# Reading an antibody interface on glycine cleavage H protein

A tyrosine sits on a strand of the bacterial glycine cleavage system H protein, a large aromatic ring in a site crowded with aspartates and glutamates. This site is our target, and the binder is an antibody Fv.

Target sequence: MSLVMNKFYYTEEHEWLKVEEGNIAVVGITDHAQDSLGDIVFLEMPKEGEDFTQGDEIGVIESVKTVSNLYIPVSGSIIEVNSDVVEDPAFVNSSPYDEGWLVRIEMTEPSELEDLLSADDYTELISKEE

Starting design: VH: QVQLQESGPGLVKPSETLSLTCTVSGFPVNLLEKHWVRQAPGKGLEWLGVINRRGSTKYNTPFTSRLTISVDTSKNQFSLKLSSVTAADTAVYYCARGTNGVLDHWGQGTLVTVSS VL: EIVLTQSPDFQSVTPKEKVTITCRASQSVHTNLHWYQQKPDQSPKLLIKHATTLQSGIPSRFSGSGSGTDFTLTINSLEAEDAATYYCQQGRGYIVTFGQGTKLEIK

The predicted pose of the binder on its target:
């Protein structure tokens, strides 16, 4: 019953990516991921200006149950970190696709979007995990 | 559980094309990050390439002119073709599933010998 | 091209000793460095992903450390079953490179 947004891209590690304009994209974790993690209590996010390659670990998400890593879906530079969720991680639980976004990036290799899962692919993936 | 199994001829003649298939069970092949790796006898692991969900490939540089990786979703399989083989291509060939470039599931491997 | 260089190539060790294997990358891979164990006639098995994360089912005597260019796999109290060849691997951008391997033998 997890919500999946049709216009987003997904990873097997349960990150979503939304393309905004040009090479700008927003990244967060899915509704499925926040439900599996439980109450999120701490976020360690990258610094603005840091450069990463597709699949790099860029952050840490700590819940009452466990600690999980955040991986960048495509290569890019961090241009903004959501200070609201760093101050109040519960936004990731209550609004994973809207208020609970984590980082905004400038994609340096937009063709890497071809490696990501569509909403339909991601829906199939999470149904196999249940 | 994802399971991967290599199959194909164990003997290939020099200058011919090596052709292997990885049969995937327990998961749809189209959702996998799909890799091929080989290991010459007594040697280390050598990555050959990857094919993503959308059919896009990345090949290790020495193999770009000889290697083709493809997917058959109707059979839940992906395949490797390596053209113009020599004795140097004798190796155990593995298919593997990746997650963000981590090869977390491996087939059992199949030995291919290139010999006259 | 990223080259991974392991040290040592070979090590003969006594059970219960601490074993350290290093992997050096020719350029930074951040934490995208993984460790595999391969026993004779078997497929490689993932031990540690992303430098430090122990794979489920792997004994806690295995640990990993490092970031950037210098990485270490540690076996804190070697057991006979740990005799194997160990490989480091990076996979940034889904392009994979392996180290040359480190063979551990008992005694």
């Amino acid at each position: 019953m997890s919500l999946v947004m049709n216009k987003f891209y997904y990873t097997e590690e349960h990150e979503w990516l939304k393309v905004e304009e040009g090479n700008i994209a927003v990244v967060g974790i899915t509704d499925h991921a926040q439900d599996s993690l439980g109450d999120i209590v701490f976020l360690e996010m990258p610094k603005e200006g840091e450069d990463f390659t597709q699949g790099d670990e860029i952050g840490v998400i700590e819940s009452v149950k466990t600690v999980s890593n955040l991986y960048i879906p495509v290569s890019g530079s961090i241009i903004e970190v959501n200070s609201d969720v760093v101050e109040d991680p519960a936004f990731v639980n209550s609004s994973p696709y809207d208020e609970g976004w984590l980082v905004r990036i400038e994609m340096t290799e937009p063709s890497e979007l071809e490696d990501l899962l569509s909403a339909d692919d991601y829906t199939e993936l999470i149904s196999k995990e249940e | 559980q994802v399971q991967l199994q290599e199959s194909g001829p164990g003997l290939v003649k020099p200058s011919e094309t090596l052709s292997l298939t990885c049969t995937v069970s327990g998961f749809p092949v189209n959702l996998l990050e799909k890799h091929w790796v080989r290991q010459a006898p007594g040697k280390g692991l050598e990555w050959l390439g990857v094919i993503n969900r959308r059919g896009s490939t990345k090949y290790n540089t020495p193999f770009t002119s000889r290697l083709t990786i493809s997917v058959d979703t109707s059979k839940n399989q992906f395949s490797l073709k390596l053209s113009s083989v020599t004795a140097a291509d004798t190796a155990v060939y593995y298919c593997a599933r990746g997650t963000n470039g981590v090869l977390d599931h491996w087939g059992q491997g199949t030995l291919v010998t290139v010999s006259s | 091209e990223i080259v991974l260089t392991q040290s040592p190539d070979f090590q003969s060790v006594t059970p219960k000793e601490k074993v350290t294997i290093t992997c050096r990358a020719s350029q930074s891979v951040h934490t995208n460095l993984h460790w595999y164990q391969q026993k004779p006639d078997q497929s490689p098995k993932l031990l540690i992903k992303h430098a430090t994360t122990l794979q489920s089912g792997i004994p806690s005597r295995f640990s990993g450390s490092g970031s950037g260019t210098d990485f270490t796999l540690t076996i804190n109290s070697l057991e006979a079953e740990d005799a194997a060849t160990y490989y480091c691997q990076q996979g940034r951008g889904y392009i994979v490179t392996f180290g040359q391997g480190t063979k551990l033998e008992i005694k």

The structures and outcomes below all come from computer models, and none has been checked by experiment. Numbering is sequential along each chain. Binder residues carry VH or VL, and all others belong to the target. Each trial is compared with the baseline, the best design so far, and its replacements carry forward only if they improve on it.

## The VL loops and the surface around Gln54

What happens when VL T31H and VL Y94H are made together? VL Thr31 hydrogen-bonds to Glu57, and VL Tyr94 rests against Gln54 and Asp115. The pair is predicted to diminish binding. No reliable structure of the complex emerges, so the new contacts are unknown, and neither histidine can be singled out.

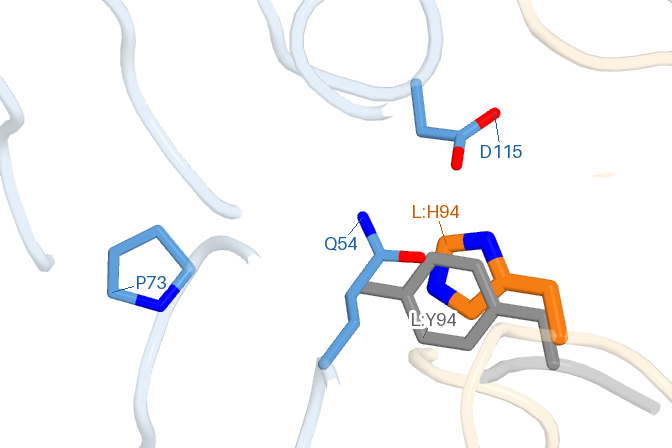
VL Y94H is shown near Gln54, Pro73 and Asp115, with the old side chain gray, the new one orange and target residues blue. These views use one predicted model apiece and draw its polar contacts as dashes; the text goes by what most predictions agree on, which may be fewer bonds.

How does VL R92N fare, given that the arginine lies against Thr53, hydrogen-bonds to it and forms a salt bridge with Asp56? It is predicted to diminish binding sharply, and the model cannot place the antibody with confidence. Asparagine can still donate hydrogen bonds, but it is short and neutral, so the loss of reach and charge probably matters.

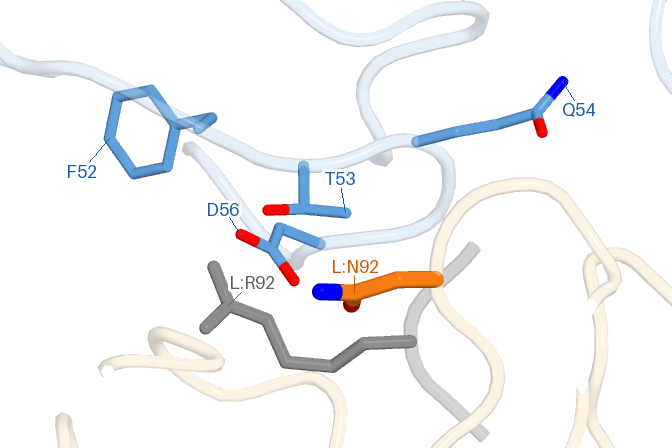
VL R92N is shown with Phe52, Thr53, Gln54 and Asp56.

Does VL Y94L suit the spot where the tyrosine meets Gln54 and Asp115? Leucine is predicted to diminish binding, and its contacts remain uncertain. Together with the histidine variant, this suggests that a broad ring with a polar tip fits these polar neighbors better than a smaller side chain does.

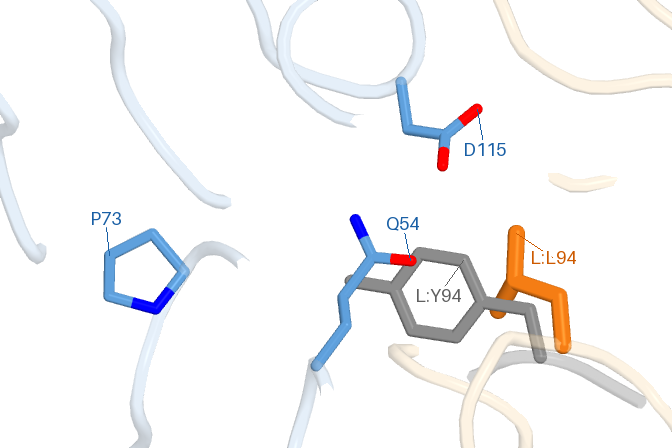
VL Y94L appears beside Gln54, Pro73 and Asp115.

## CDR-H1 and the helix from Asp121 to Lys128

What follows from combining VH F27L, VH L31V and VH R53Y? VH Phe27 touches Leu125 and Lys128, VH Leu31 lies along Asp121, Glu124 and Leu125, and VH Arg53 meets Leu117. The combination is predicted to diminish binding greatly and yields no dependable structure. Smaller side chains might loosen the packing, or the lost charge might matter, but this trial cannot separate the causes.

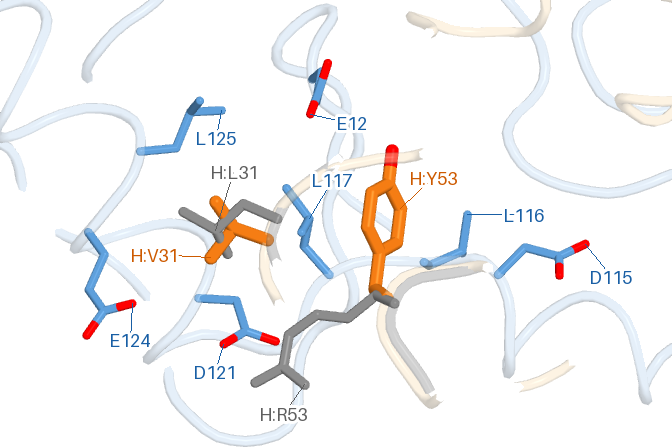
VH R53Y and VH L31V are drawn with Glu12, Leu117, Asp121, Glu124 and Leu125.

What about VH L31K alone, which puts a positive charge where leucine contacts Asp121, Glu124 and Leu125? Lysine is predicted to diminish binding severely. There is no trustworthy structure to inspect, but leucine's branched shape may fit against Leu125 and the carbon portions of the acids in a way that flexible lysine cannot. Acidic neighbors alone do not make a good site for a positive charge.

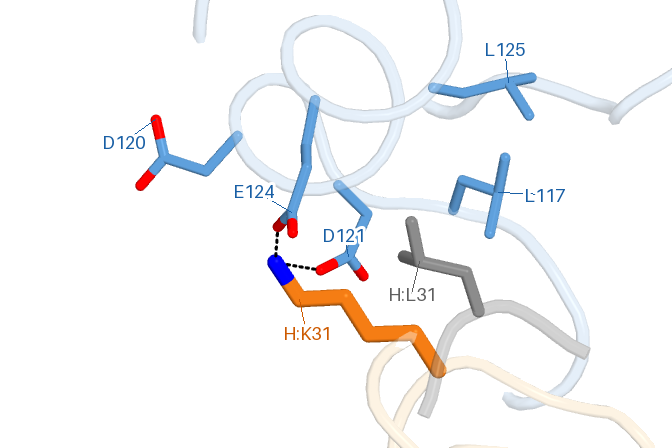
VH L31K is shown with Leu117, Asp121, Glu124 and Leu125.

## CDR-H3 and the surface around Gly55

VH Asn100 rests on Gly55, so what does the bulkier VH N100F do? It is predicted to boost binding strongly and becomes the baseline. The ring keeps Gly55 and reaches Thr11 and Glu13, probably because glycine leaves room for a flat group to lie close and bury more surface. Elsewhere, VL Asn32 gains a hydrogen bond to Asp56. The gain comes even though VH Lys58 loses its salt bridge to Asp115, and VH Asn52 loses its packing there and its bond to the Glu114 backbone.

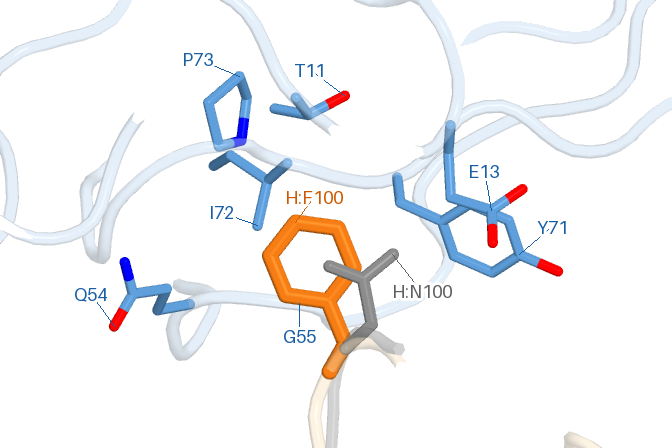
VH N100F appears with Thr11, Glu13, Gly55 and Tyr71.

How do VH F100L and VL T53F compare with this baseline? VH Phe100 covers Thr11, Glu13 and Gly55, while VL Thr53 hydrogen-bonds to Asn69. Together they are predicted to diminish binding steeply, leaving the antibody's placement unclear. Leucine lacks the flat face and phenylalanine lacks the hydroxyl, and either loss could be responsible.

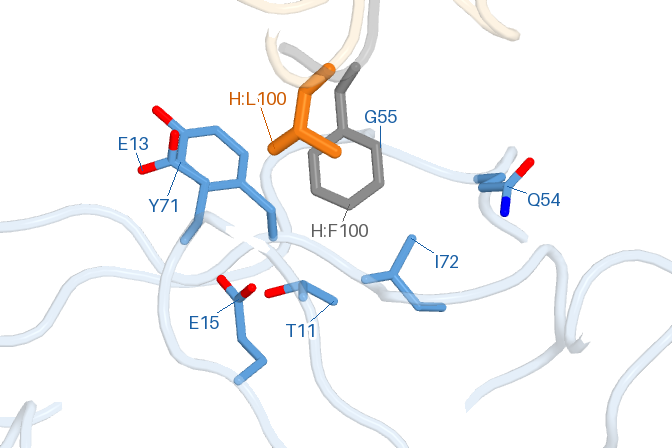
VH F100L is drawn with Thr11, Glu13, Gly55 and Tyr71.

## CDR-H2 and the acids around Asp115

What is the effect of VH N52Y with VL N32P, when the asparagines hydrogen-bond to Asp115 and Asp56, respectively? The prediction is sharply diminished binding, without a settled structure. Tyrosine may crowd its surroundings, and proline cannot donate a hydrogen bond and may bend its loop, but their shares are unknown.

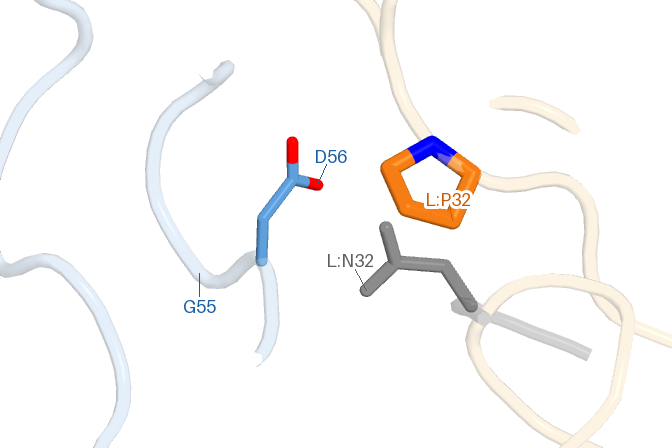
VL N32P is shown beside Gly55 and Asp56.

VH Arg54 leans on Glu114, so what comes of shortening it with VH R54S? Serine is predicted to boost binding and joins the baseline. It still touches Glu114 and adds a hydrogen bond to Asp115, while VH Asn52 gives up its own bond to that residue. The arginine has no salt bridge to lose, so a well-placed hydroxyl is plausibly worth more here than charge.

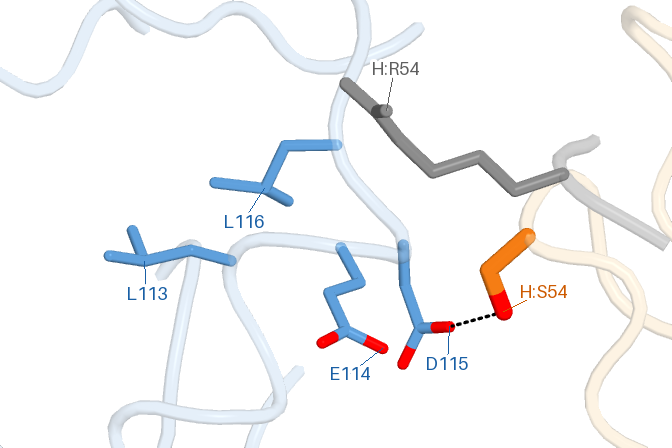
VH R54S appears next to Glu114 and Asp115.

What of the neighboring arginine, under VH R53L? In this baseline it contacts Glu12 and Leu117, forms a salt bridge with Glu12 and hydrogen-bonds to the Asp115 backbone. The replacement is predicted to diminish binding greatly, and the new contacts cannot be read reliably. Leucine might suit Leu117, but it supplies neither polar interaction, which likely explains the drop.

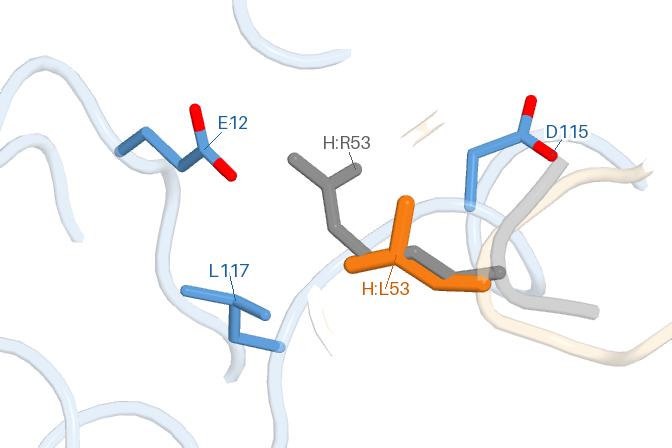
VH R53L is shown with Glu12, Asp115 and Leu117.

Do VH N30R and VH N52G make a difference, when VH Asn30 has no lasting target contact and VH Asn52 only grazes Asp115? They are predicted to boost binding, and both carry forward. VH Arg30 forms salt bridges with Asp121 and Glu124, about a helical turn apart, while VH Gly52 remains marginal. VH Ser54 also gains a backbone hydrogen bond to Asp115, and VH Phe100 reaches Tyr71. The salt bridges are a plausible cause, though glycine may help its loop settle.

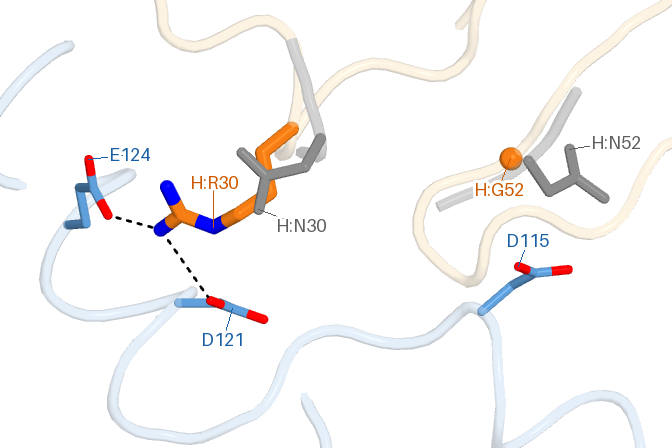
VH N30R and VH N52G are drawn with Asp115, Asp121 and Glu124.

How does the interface respond to VH R53A plus VL H50Y? Here VH Arg53 sits against Leu117, and VL His50 against Tyr71. This pair is predicted to diminish binding heavily and gives no convincing complex. The result fits the other trials that remove VH Arg53, although a larger ring beside Tyr71 could also contribute.

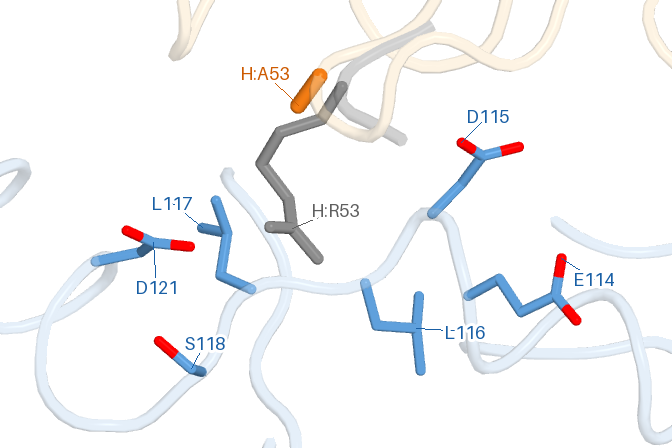
VH R53A, laid onto the earlier design's pose, is shown with Asp115, Leu117 and Asp121.

What do VH S54N and VL G93I bring? VH Ser54 touches Glu114 and bonds to Asp115 through both side chain and backbone, while VL Gly93 brushes Thr53 and Gln54. The replacements are predicted to diminish binding sharply. VH Asn54 only skims Glu114 and Asp115, and VL Ile93 hardly reaches Asp115. VH Phe100 also loses Glu13 and Tyr71, and VL Tyr94 loses Gln54, suggesting that extra bulk at one or both positions shifts the wider interface.

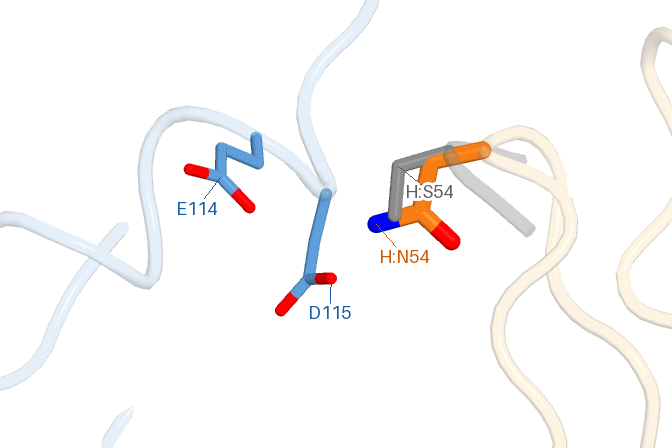
VH S54N appears with Glu114 and Asp115.

## The flanks at Phe52 and Lys128

What changes with VL H30G and VL V96Y? VL His30 lies against Phe52 and Asp56, whereas VL Val96 has no consistent target contact. The pair is predicted to diminish binding. Neither new residue holds a contact, VL Asn32 loses its bond to Asp56, and VL Tyr94 leaves Gln54. Removing the histidine ring may cost packing, though the tyrosine could act indirectly.

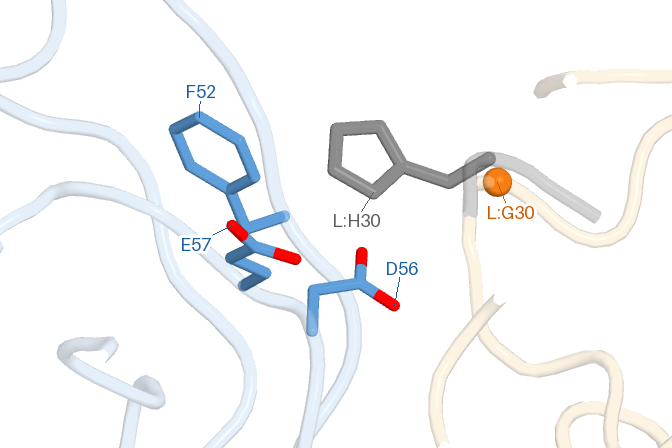
VL H30G is shown with Phe52, Asp56 and Glu57.

Where do VH F27L, VH P28D and VH T99P lead? VH Phe27 contacts Leu125 and Lys128, VH Pro28 touches Lys128, and VH Thr99 meets Glu12 and Glu13. The set is predicted to boost binding and is kept. VH Leu27 retains the ring's partners, VH Pro99 stays on Glu12, and VH Arg53 gains packing against Asp115. Yet VH Asp28 lies near Glu124, and VH Glu33 and VH Asp104 near Glu12, where like charges should repel. Proline may stiffen CDR-H3, but the contacts do not clearly explain the gain.

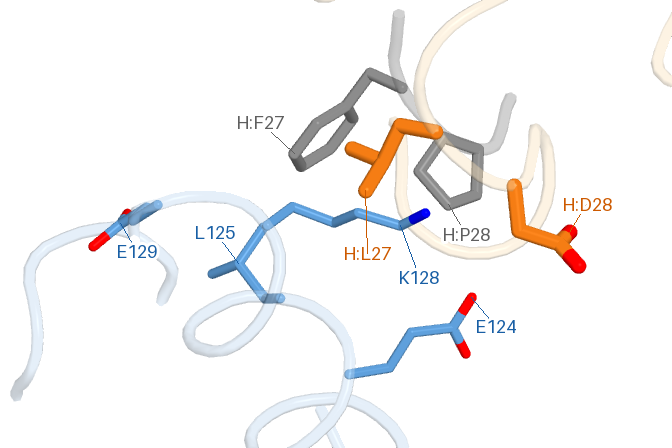
VH F27L and VH P28D are drawn with Glu124, Leu125, Lys128 and Glu129.

## The whole interface

That baseline is the best design overall. It carries VH F27L, P28D, N30R, N52G, R54S, T99P and N100F with VL unchanged, a combination predicted to boost binding greatly over the start, and its interface is modeled with confidence.

Final design: VH: QVQLQESGPGLVKPSETLSLTCTVSGLDVRLLEKHWVRQAPGKGLEWLGVIGRSGSTKYNTPFTSRLTISVDTSKNQFSLKLSSVTAADTAVYYCARGPFGVLDHWGQGTLVTVSS VL: EIVLTQSPDFQSVTPKEKVTITCRASQSVHTNLHWYQQKPDQSPKLLIKHATTLQSGIPSRFSGSGSGTDFTLTINSLEAEDAATYYCQQGRGYIVTFGQGTKLEIK

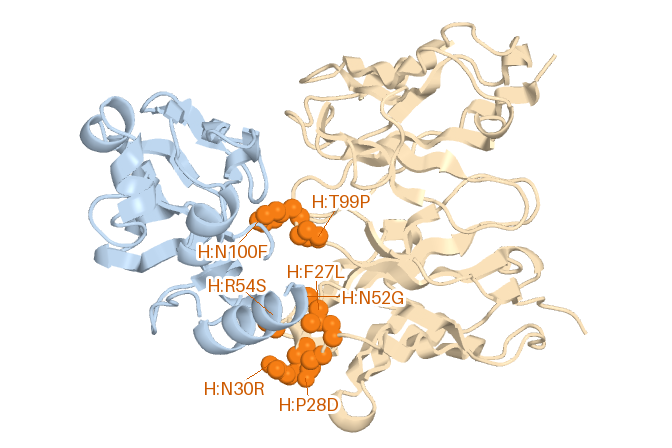
The final complex shows the target in pale blue and the binder in pale orange, with side chains that differ from the start as orange spheres.

The predictions favor an aromatic ring at VH 100, spread over Thr11, Glu13, Gln54, Gly55 and Tyr71, and a small hydrogen-bonding residue at VH 54, facing Asp115. They favor arginine where it reaches a particular acid: VH 53 for Glu12, VL 92 for Asp56 and, less certainly, VH 30 for Asp121 and Glu124. VH Arg97 also pairs with Glu12 but is never varied. For packing, they prefer leucine at VH 31 and tyrosine at VL 94.

They argue against removing VH Arg53 or VL Arg92, and against trading VH Leu31 for lysine merely because acids are nearby. More tentatively, since these replacements come in pairs, they disfavor adding bulk at VH Ser54 or VL Gly93 and disturbing the contacts of VL His30, VL Asn32, VL His50 and VL Thr53.